The target is a PepSY domain-containing protein from the bacterium Thalassospira, and the sequence used here may be just one domain of it. The binding site runs along a helical stretch and spills onto neighboring loops, mixing charged, polar and greasy side chains.

The target's sequence: MLKILAAVVALSTYGFLPTLASAEEVSCNAPKDQWQKPEALQTMLEAKGWKVKRIKTEDGCYEVYALDDKGERVETFFDPASLEAVNKKDGD

The starting binder, a 114-residue nanobody: QVQLVETGGGLVQPGGSLRLSCTASGFTFSSKYMTWYRQAPGKQRELVAVINPDGGNANYTDSVRGRFTISRDNTKNMVYLQMNSLKPEDTAVYYCNVLGGRSWGQGTQVTVSS

Predicted starting complex, target first:
């Protein structure tokens, strides 16, 4: 008795691993006792040639409304402890 | 890998002057904004001054404006803080850093007291 061997077609599974993951929006989480004053952030940005219009607190970050050094309008989030720019979800 | 060594602190009377120095390594110094911070006992570390990479533009917090001058020497990887007209409220440990830097030196103590 001849048994027919079923050819196993190995379907190549393309990697679809989401680079998720932790790809959720970044927010600021510096402890309040490490926060620098908004004046420090303004001092730094002005040294970079920015014209700061407003700084407000949003989601544990400083949100800055300004003209950058090229005169372009920007809304940028900053870590209130390190004063580094961070990626932030727009408030849509 | 980032190393910051602050020197030049000391005890001085009100109205006196000090010049702080900072030697920096572990990054491309000439391409970075450099800063001075200070931390008084029981207070948060606060920005004092910032200088752009080529040294042509500096800014200061209002508490020190007109009294302190930040400068840099890119050939020596050094940043300086000239402090004039010192007040007791300037008493703190002073730290230099690269803008956004997460590593800190030991700082240098400045004490302004009679």
């Amino acid at each position: 008795m001849l048994k027919i061997l079923a050819a196993v077609v190995a379907l190549s599974t393309y990697g679809f691993l989401p680079t998720l993951a932790s790809a959720e929006e970044v927010s600021c989480n510096a402890p309040k006792d490490q926060w620098q004053k908004p004046e420090a952030l303004q001092t730094m940005l002005e040294a970079k040639g920015w014209k700061v219009k407003r700084i407000k607190t949003e989601d544990g970050c400083y949100e800055v409304y300004a003209l950058d050094d090229k005169g372009e309008r920007v809304e940028t989030f900053f870590d209130p402890a390190s004063l580094e720019a961070v990626n932030k979800k727009d408030g849509d | 890998q980032v190393q910051l060594v602050e020197t030049g602190g000391g005890l001085v009377q009100p109205g006196g002057s000090l010049r702080l120095s900072c030697t920096a390594s572990g990054f491309t110094f000439s391409s970075k904004y450099m800063t001075w911070y200070r931390q008084a006992p029981g207070k948060q570390r606060e920005l004092v001054a910032v200088i752009n990479p080529d040294g042509g533009n500096a800014n200061y917090t209002d508490s020190v404006r007109g009294r302190f001058t930040i400068s840099r020497d890119n050939t020596k990887n050094m940043v300086y803080l000239q402090m004039n007209s010192l007040k007791p409220e300037d008493t703190a440990v002073y730290y230099c850093n690269v803008l956004g830097g997460r590593s800190w030196g030991q700082g240098t103590q400045v004490t302004v007291s009679s």

Residues are numbered sequentially along each chain, not by an antibody scheme. Every structure and binding effect here is computed by a model, not measured. Each round mutates the best design so far, called the template, and only predicted improvements carry forward.

Round 1 puts phenylalanine in place of Tyr33, in the binder's CDR1 loop, which likely leaves complex formation about the same. Tyrosine rests against the target's Lys48, and phenylalanine touches both Lys48 and Ala47, so the hydroxyl seems dispensable. The template keeps its tyrosine.

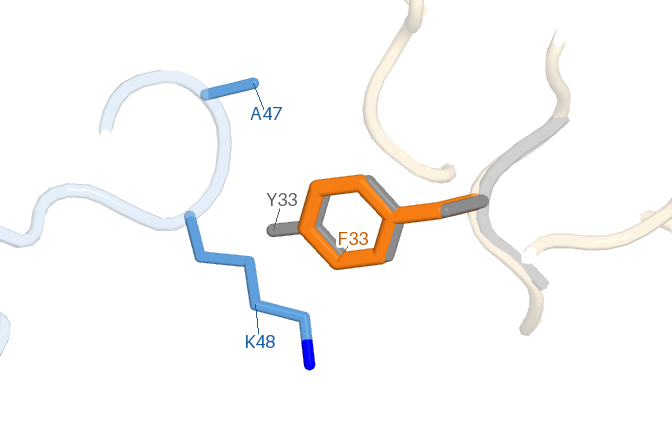
Phenylalanine (new, orange) in place of Tyr33 (old, gray), with the target's Ala47 and Lys48 in blue. Here and below, any dashes link polar atoms that lie close in one sampled model; the discussion ignores those that don't recur across predictions.

Round 2 checks isoleucine in place of Tyr33 and threonine in place of Asn59, in CDR2; in silico, it looks like a major downgrade. Asn59 lies against the target's Thr43 and Ala47 and hydrogen-bonds to its Glu46 and the Thr43 backbone. The variant cannot be placed reliably, and either mutation could be responsible.

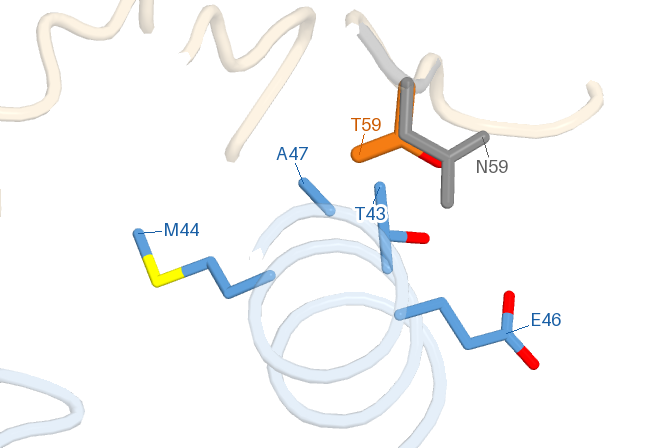
Threonine in place of Asn59, overlaid on the template's pose near the target's Thr43, Glu46 and Ala47.

In round 3, with aspartate in place of both Tyr33 and CDR3's Gly100, much predicted affinity is lost. Gly100 only grazes the target's Ser82 and Glu84, and the variant finds no convincing position. Losing the ring could be the cause, as could bringing an acid near that glutamate.

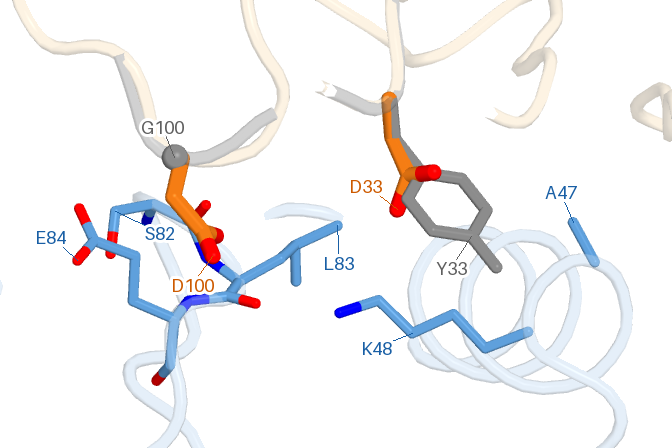
Aspartate in place of Tyr33 and Gly100, overlaid on the template's pose near the target's Lys48, Ser82 and Glu84.

For round 4's binder, carrying asparagine in place of Arg102 in CDR3, modelled association is strongly favored over the template. Arginine merely brushes the target's Glu84 and asparagine makes no lasting contact, so the contacts don't explain the gain. Asn102 joins the template.

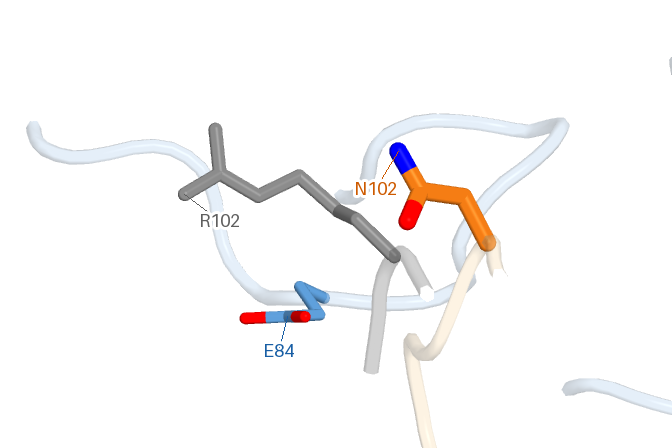
Asparagine in place of Arg102, with the target's Glu84.

Round 5, with arginine in place of CDR2's Asn57 and alanine in place of Gly100, likely favors complex formation. Position 57 trades a hydrogen bond to the backbone of the target's Ala47 for packing against that residue, while the new alanine reaches the target's Glu84. Neither can be credited alone, and both carry forward.

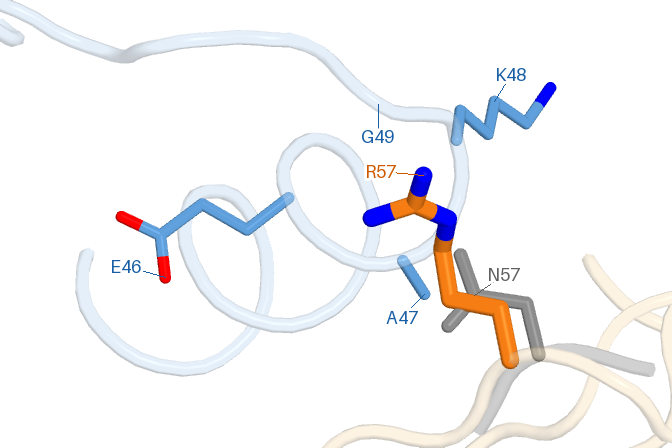
Arginine in place of Asn57, with the target's Glu46 through Gly49.

Round 6 tests serine in place of Tyr33, and the prediction is a steep downgrade. Where the ring lay against the target's Lys48, there is now no dependable binding geometry. Serine keeps a hydroxyl, suggesting that the ring is what counts.

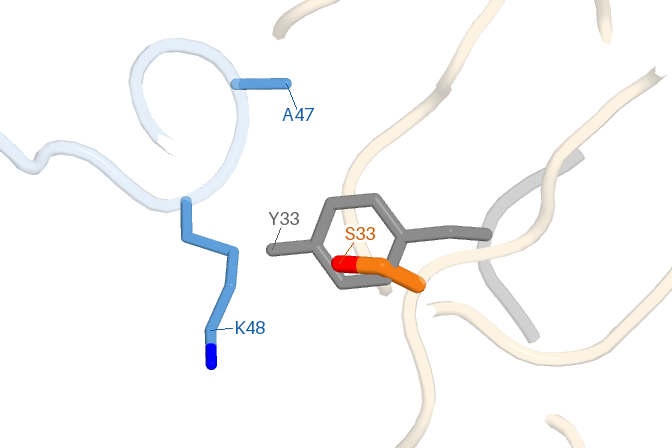
Serine in place of Tyr33, with the target's Ala47 and Lys48.

As a result of isoleucine in place of Asn59 in round 7, computed affinity falls sharply. The model cannot settle on a complex. Isoleucine's side chain cannot make asparagine's hydrogen bonds, and its branched bulk may fit poorly against the target's helix.

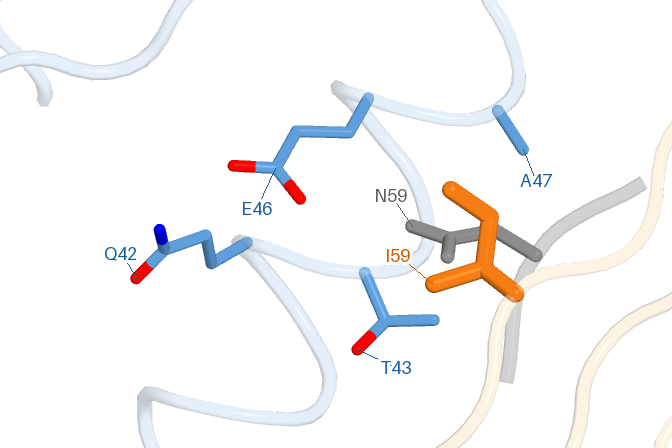
Isoleucine in place of Asn59, with the target's Thr43, Glu46 and Ala47.

With arginine in place of Tyr33 and phenylalanine in place of Asn59 in round 8, predicted association is heavily disfavored relative to the template. No trustworthy arrangement emerges. Arginine might repel the target's Lys48, and phenylalanine gives up the hydrogen bonds to the helix, but their effects can't be separated.

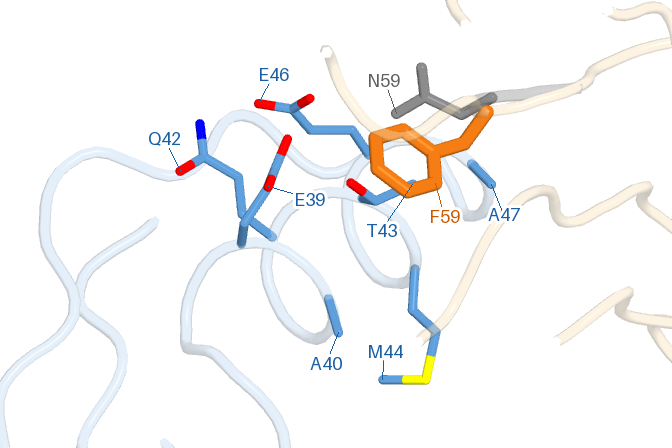
Phenylalanine in place of Asn59, overlaid on the template's pose near the target's Thr43, Glu46 and Ala47.

Round 9 puts glutamate in place of Leu99, in CDR3, which likely favors complex formation. Leucine leans on the target's Met44, whereas glutamate forms a salt bridge with its Lys48, a plausible source of the gain. Elsewhere, the binder's Thr35 and Val50 pick up Met44, its Ala100 shifts from the target's Glu84 to Leu83, and its Asn59 loses the bond to the target's Glu46. Glu99 enters the template.

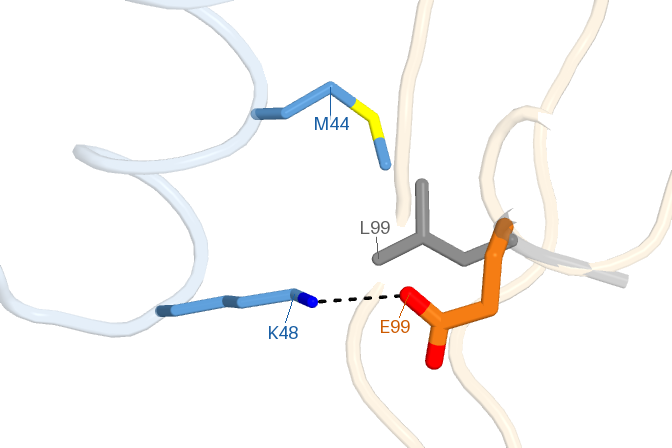
Glutamate in place of Leu99, with the target's Met44 and Lys48.

Round 10 checks arginine in place of Tyr33 and aspartate in place of Glu99; computationally, it looks like a big step down. Both original residues touch the target's Lys48, and the variant has no reliable placement. A like charge beside that lysine, a shorter acid, or both may be responsible.

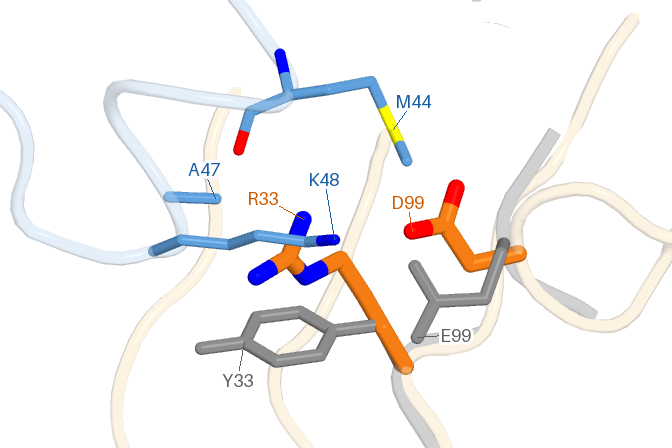
Arginine in place of Tyr33 and aspartate in place of Glu99, overlaid on the template's pose near the target's Met44, Ala47 and Lys48.

With isoleucine in place of CDR1's Thr35 and leucine in place of Arg57 in round 11, predicted affinity is lost. The greasier side chains keep their respective target partners, Met44 and Ala47. Although the binder's Asn59 regains its bond to the target's Glu46, Tyr37 and Ala100 let go of the target's Gln36 and Leu83, hinting at a less favorable seating overall.

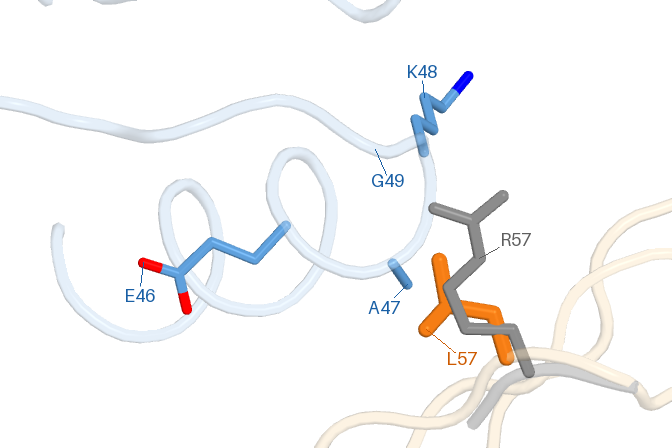
Leucine in place of Arg57, with the target's Glu46 through Gly49.

For round 12's binder, with asparagine in place of Arg57 and glycine in place of Ala100, modelled association is on par with the template. The bond to the target's Ala47 backbone returns and Glu99 touches the target's Met44, while packing against its Leu83 disappears. This reverses round 5, whose benefit apparently fades once Glu99 is present. The template stays unchanged.

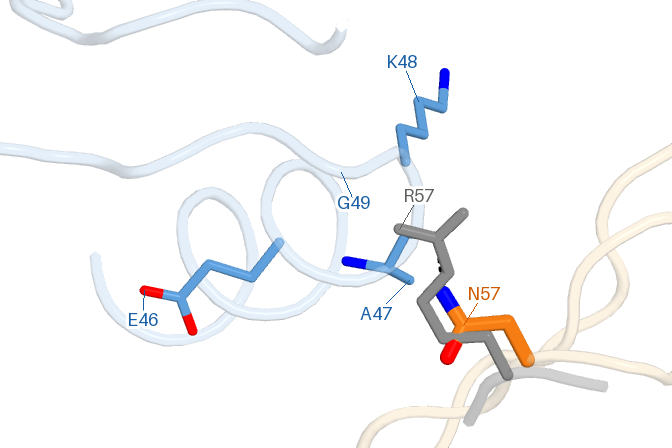
Asparagine in place of Arg57, with the target's Glu46 through Gly49.

Round 13, with lysine in place of CDR2's Val50 and aspartate in place of Asn59, likely disfavors complex formation severely. Valine nestles against the target's Thr43, Met44 and Ala47, and the variant cannot be positioned with confidence. Burying charge on this largely nonpolar patch is probably costly, though neither mutation is tested alone.

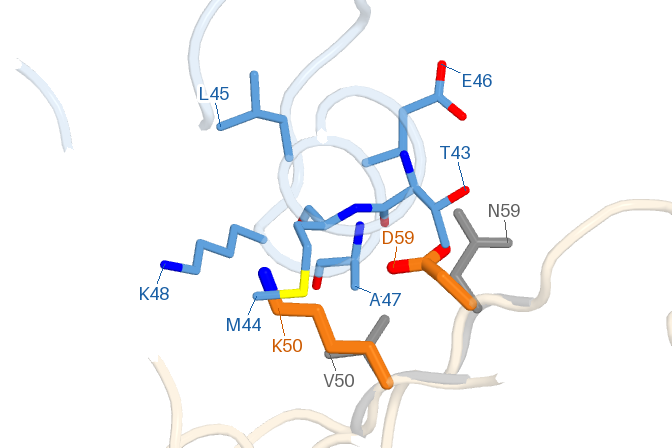
Lysine in place of Val50 and aspartate in place of Asn59, overlaid on the template's pose near the target's Thr43 through Lys48.

Round 14 tries isoleucine in place of Tyr33 by itself; in silico, it looks like a large downgrade. Isoleucine still touches the target's Lys48 but misses Ala47. Among other shifts, Arg57 gains the target's Gly49, while the binder's own Glu46 loses its salt bridge to the target's Lys37. A greasy side chain seems a poor substitute for a broad, flat ring.

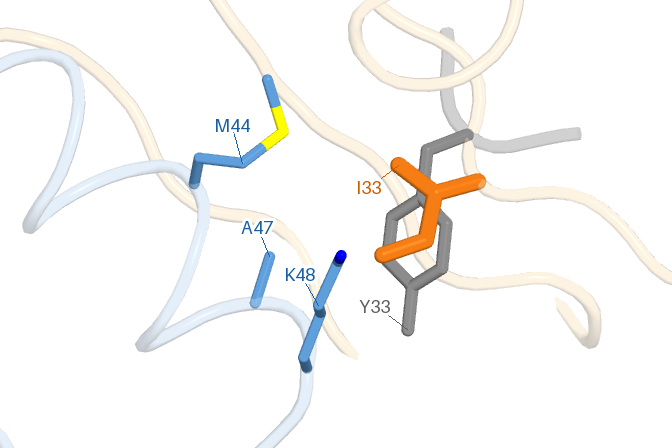
Isoleucine in place of Tyr33, with the target's Met44, Ala47 and Lys48.

As a result of glycine in place of Arg57 and serine in place of Asn59 in round 15, expected affinity is neither clearly gained nor lost. Serine keeps asparagine's contacts and adds packing and a hydrogen bond with the target's Glu46. Glycine gives up the target's Ala47, and the binder's Glu99 loses its salt bridge. These changes may cancel, and the template stands.

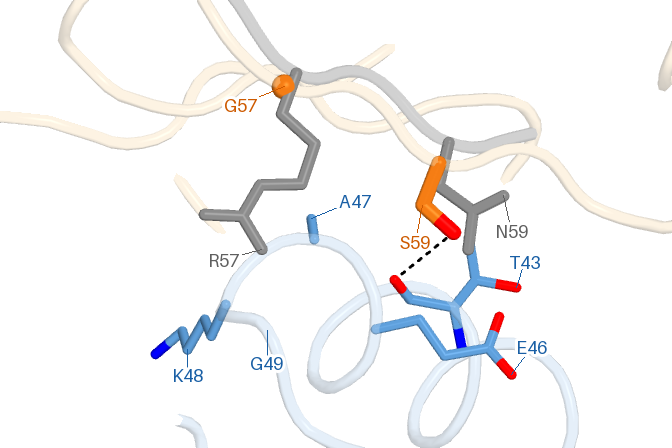
Glycine in place of Arg57 and serine in place of Asn59, with the target's Thr43 and Glu46 through Gly49.

With asparagine in place of Thr35 and aspartate in place of Glu99 in round 16, computed association is strongly disfavored relative to the template. Aspartate preserves the salt bridge to the target's Lys48, but asparagine hardly reaches its Met44, and Ala100 leaves the target's Leu83. Charge pairing alone appears insufficient, though either mutation could be at fault.

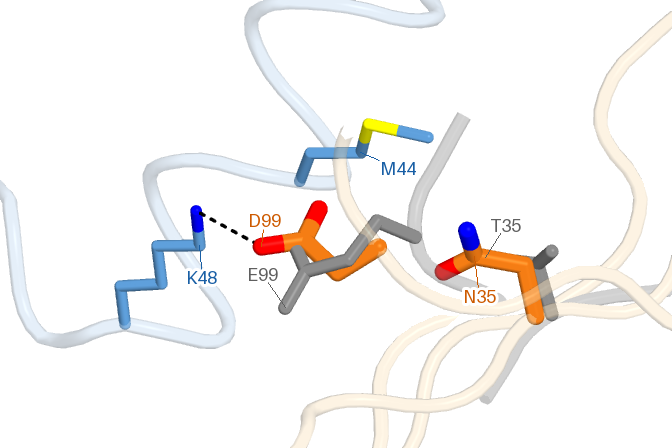
Asparagine in place of Thr35 and aspartate in place of Glu99, with the target's Met44 and Lys48.

Round 17, with serine in place of Asn59 and asparagine in place of Ala100, likely favors complex formation. Serine keeps the bond to the target's Thr43 backbone and adds contact with its Glu46, while position 100 moves from the target's Leu83 to Glu84. Arg57 and Glu99 gain the target's Gly49 and Met44, and the framework's Gln44 and Leu47 lose the target's Asp33 and Met44. The smaller serine may let the helix sit more snugly, but the credit belongs to the pair, and both join the template.

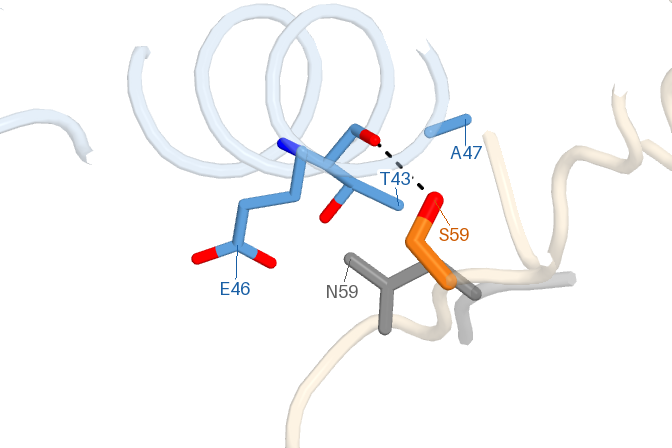
Serine in place of Asn59, with the target's Thr43, Glu46 and Ala47.

Round 18 checks histidine in place of CDR2's Asn52 and valine in place of Asn100; the model suggests a downgrade. Position 52 only skims the target's Ala47 either way. Valine leaves the target's Glu84 for Met44, Ser82 and Leu83, perhaps crowding out the binder's Glu99, which loses both its packing and its salt bridge. Neither mutation is kept.

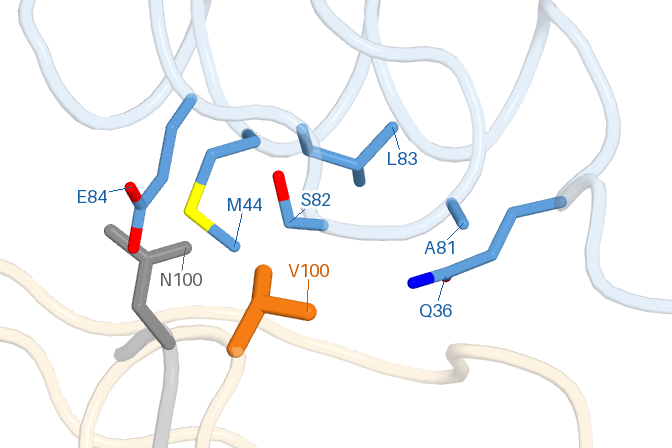
Valine in place of Asn100, with the target's Met44, Ser82, Leu83 and Glu84.

The best design overall comes from round 17. It carries Arg57, Ser59, Glu99, Asn100 and Asn102, has a confidently modelled interface, and is predicted to bind far better than the starting nanobody.

Its sequence: QVQLVETGGGLVQPGGSLRLSCTASGFTFSSKYMTWYRQAPGKQRELVAVINPDGGRASYTDSVRGRFTISRDNTKNMVYLQMNSLKPEDTAVYYCNVENGNSWGQGTQVTVSS

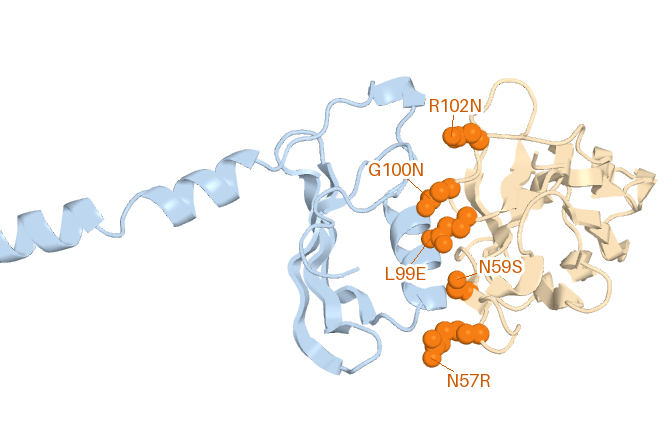
The final complex, with the target pale blue, the binder pale orange and the mutated side chains as orange spheres.

The predictions favor a binder that covers the target's helix from Thr43 to Lys48. That means an aromatic ring at binder position 33, glutamate at 99 to pair with the target's Lys48, and a small, neutral hydrogen-bond donor, serine or asparagine, at 59. The binder's compact Thr35 and Val50 cover the target's Met44, while its framework residues Tyr37, Gln44, Glu46, Leu47, Thr61 and Asp62 extend the interface from the target's Trp35 to Thr43. Position 57 looks more forgiving, 100 accommodates glycine, alanine or asparagine, and 102 strongly prefers asparagine to arginine despite making no steady contact.

The clearest things to avoid are losing the ring at 33 and putting isoleucine at 59. On the weaker evidence of paired mutations, the predictions also disfavor lysine at 50, threonine, phenylalanine or aspartate at 59, isoleucine or asparagine at 35, a shorter acid at 99, and aspartate or valine at 100.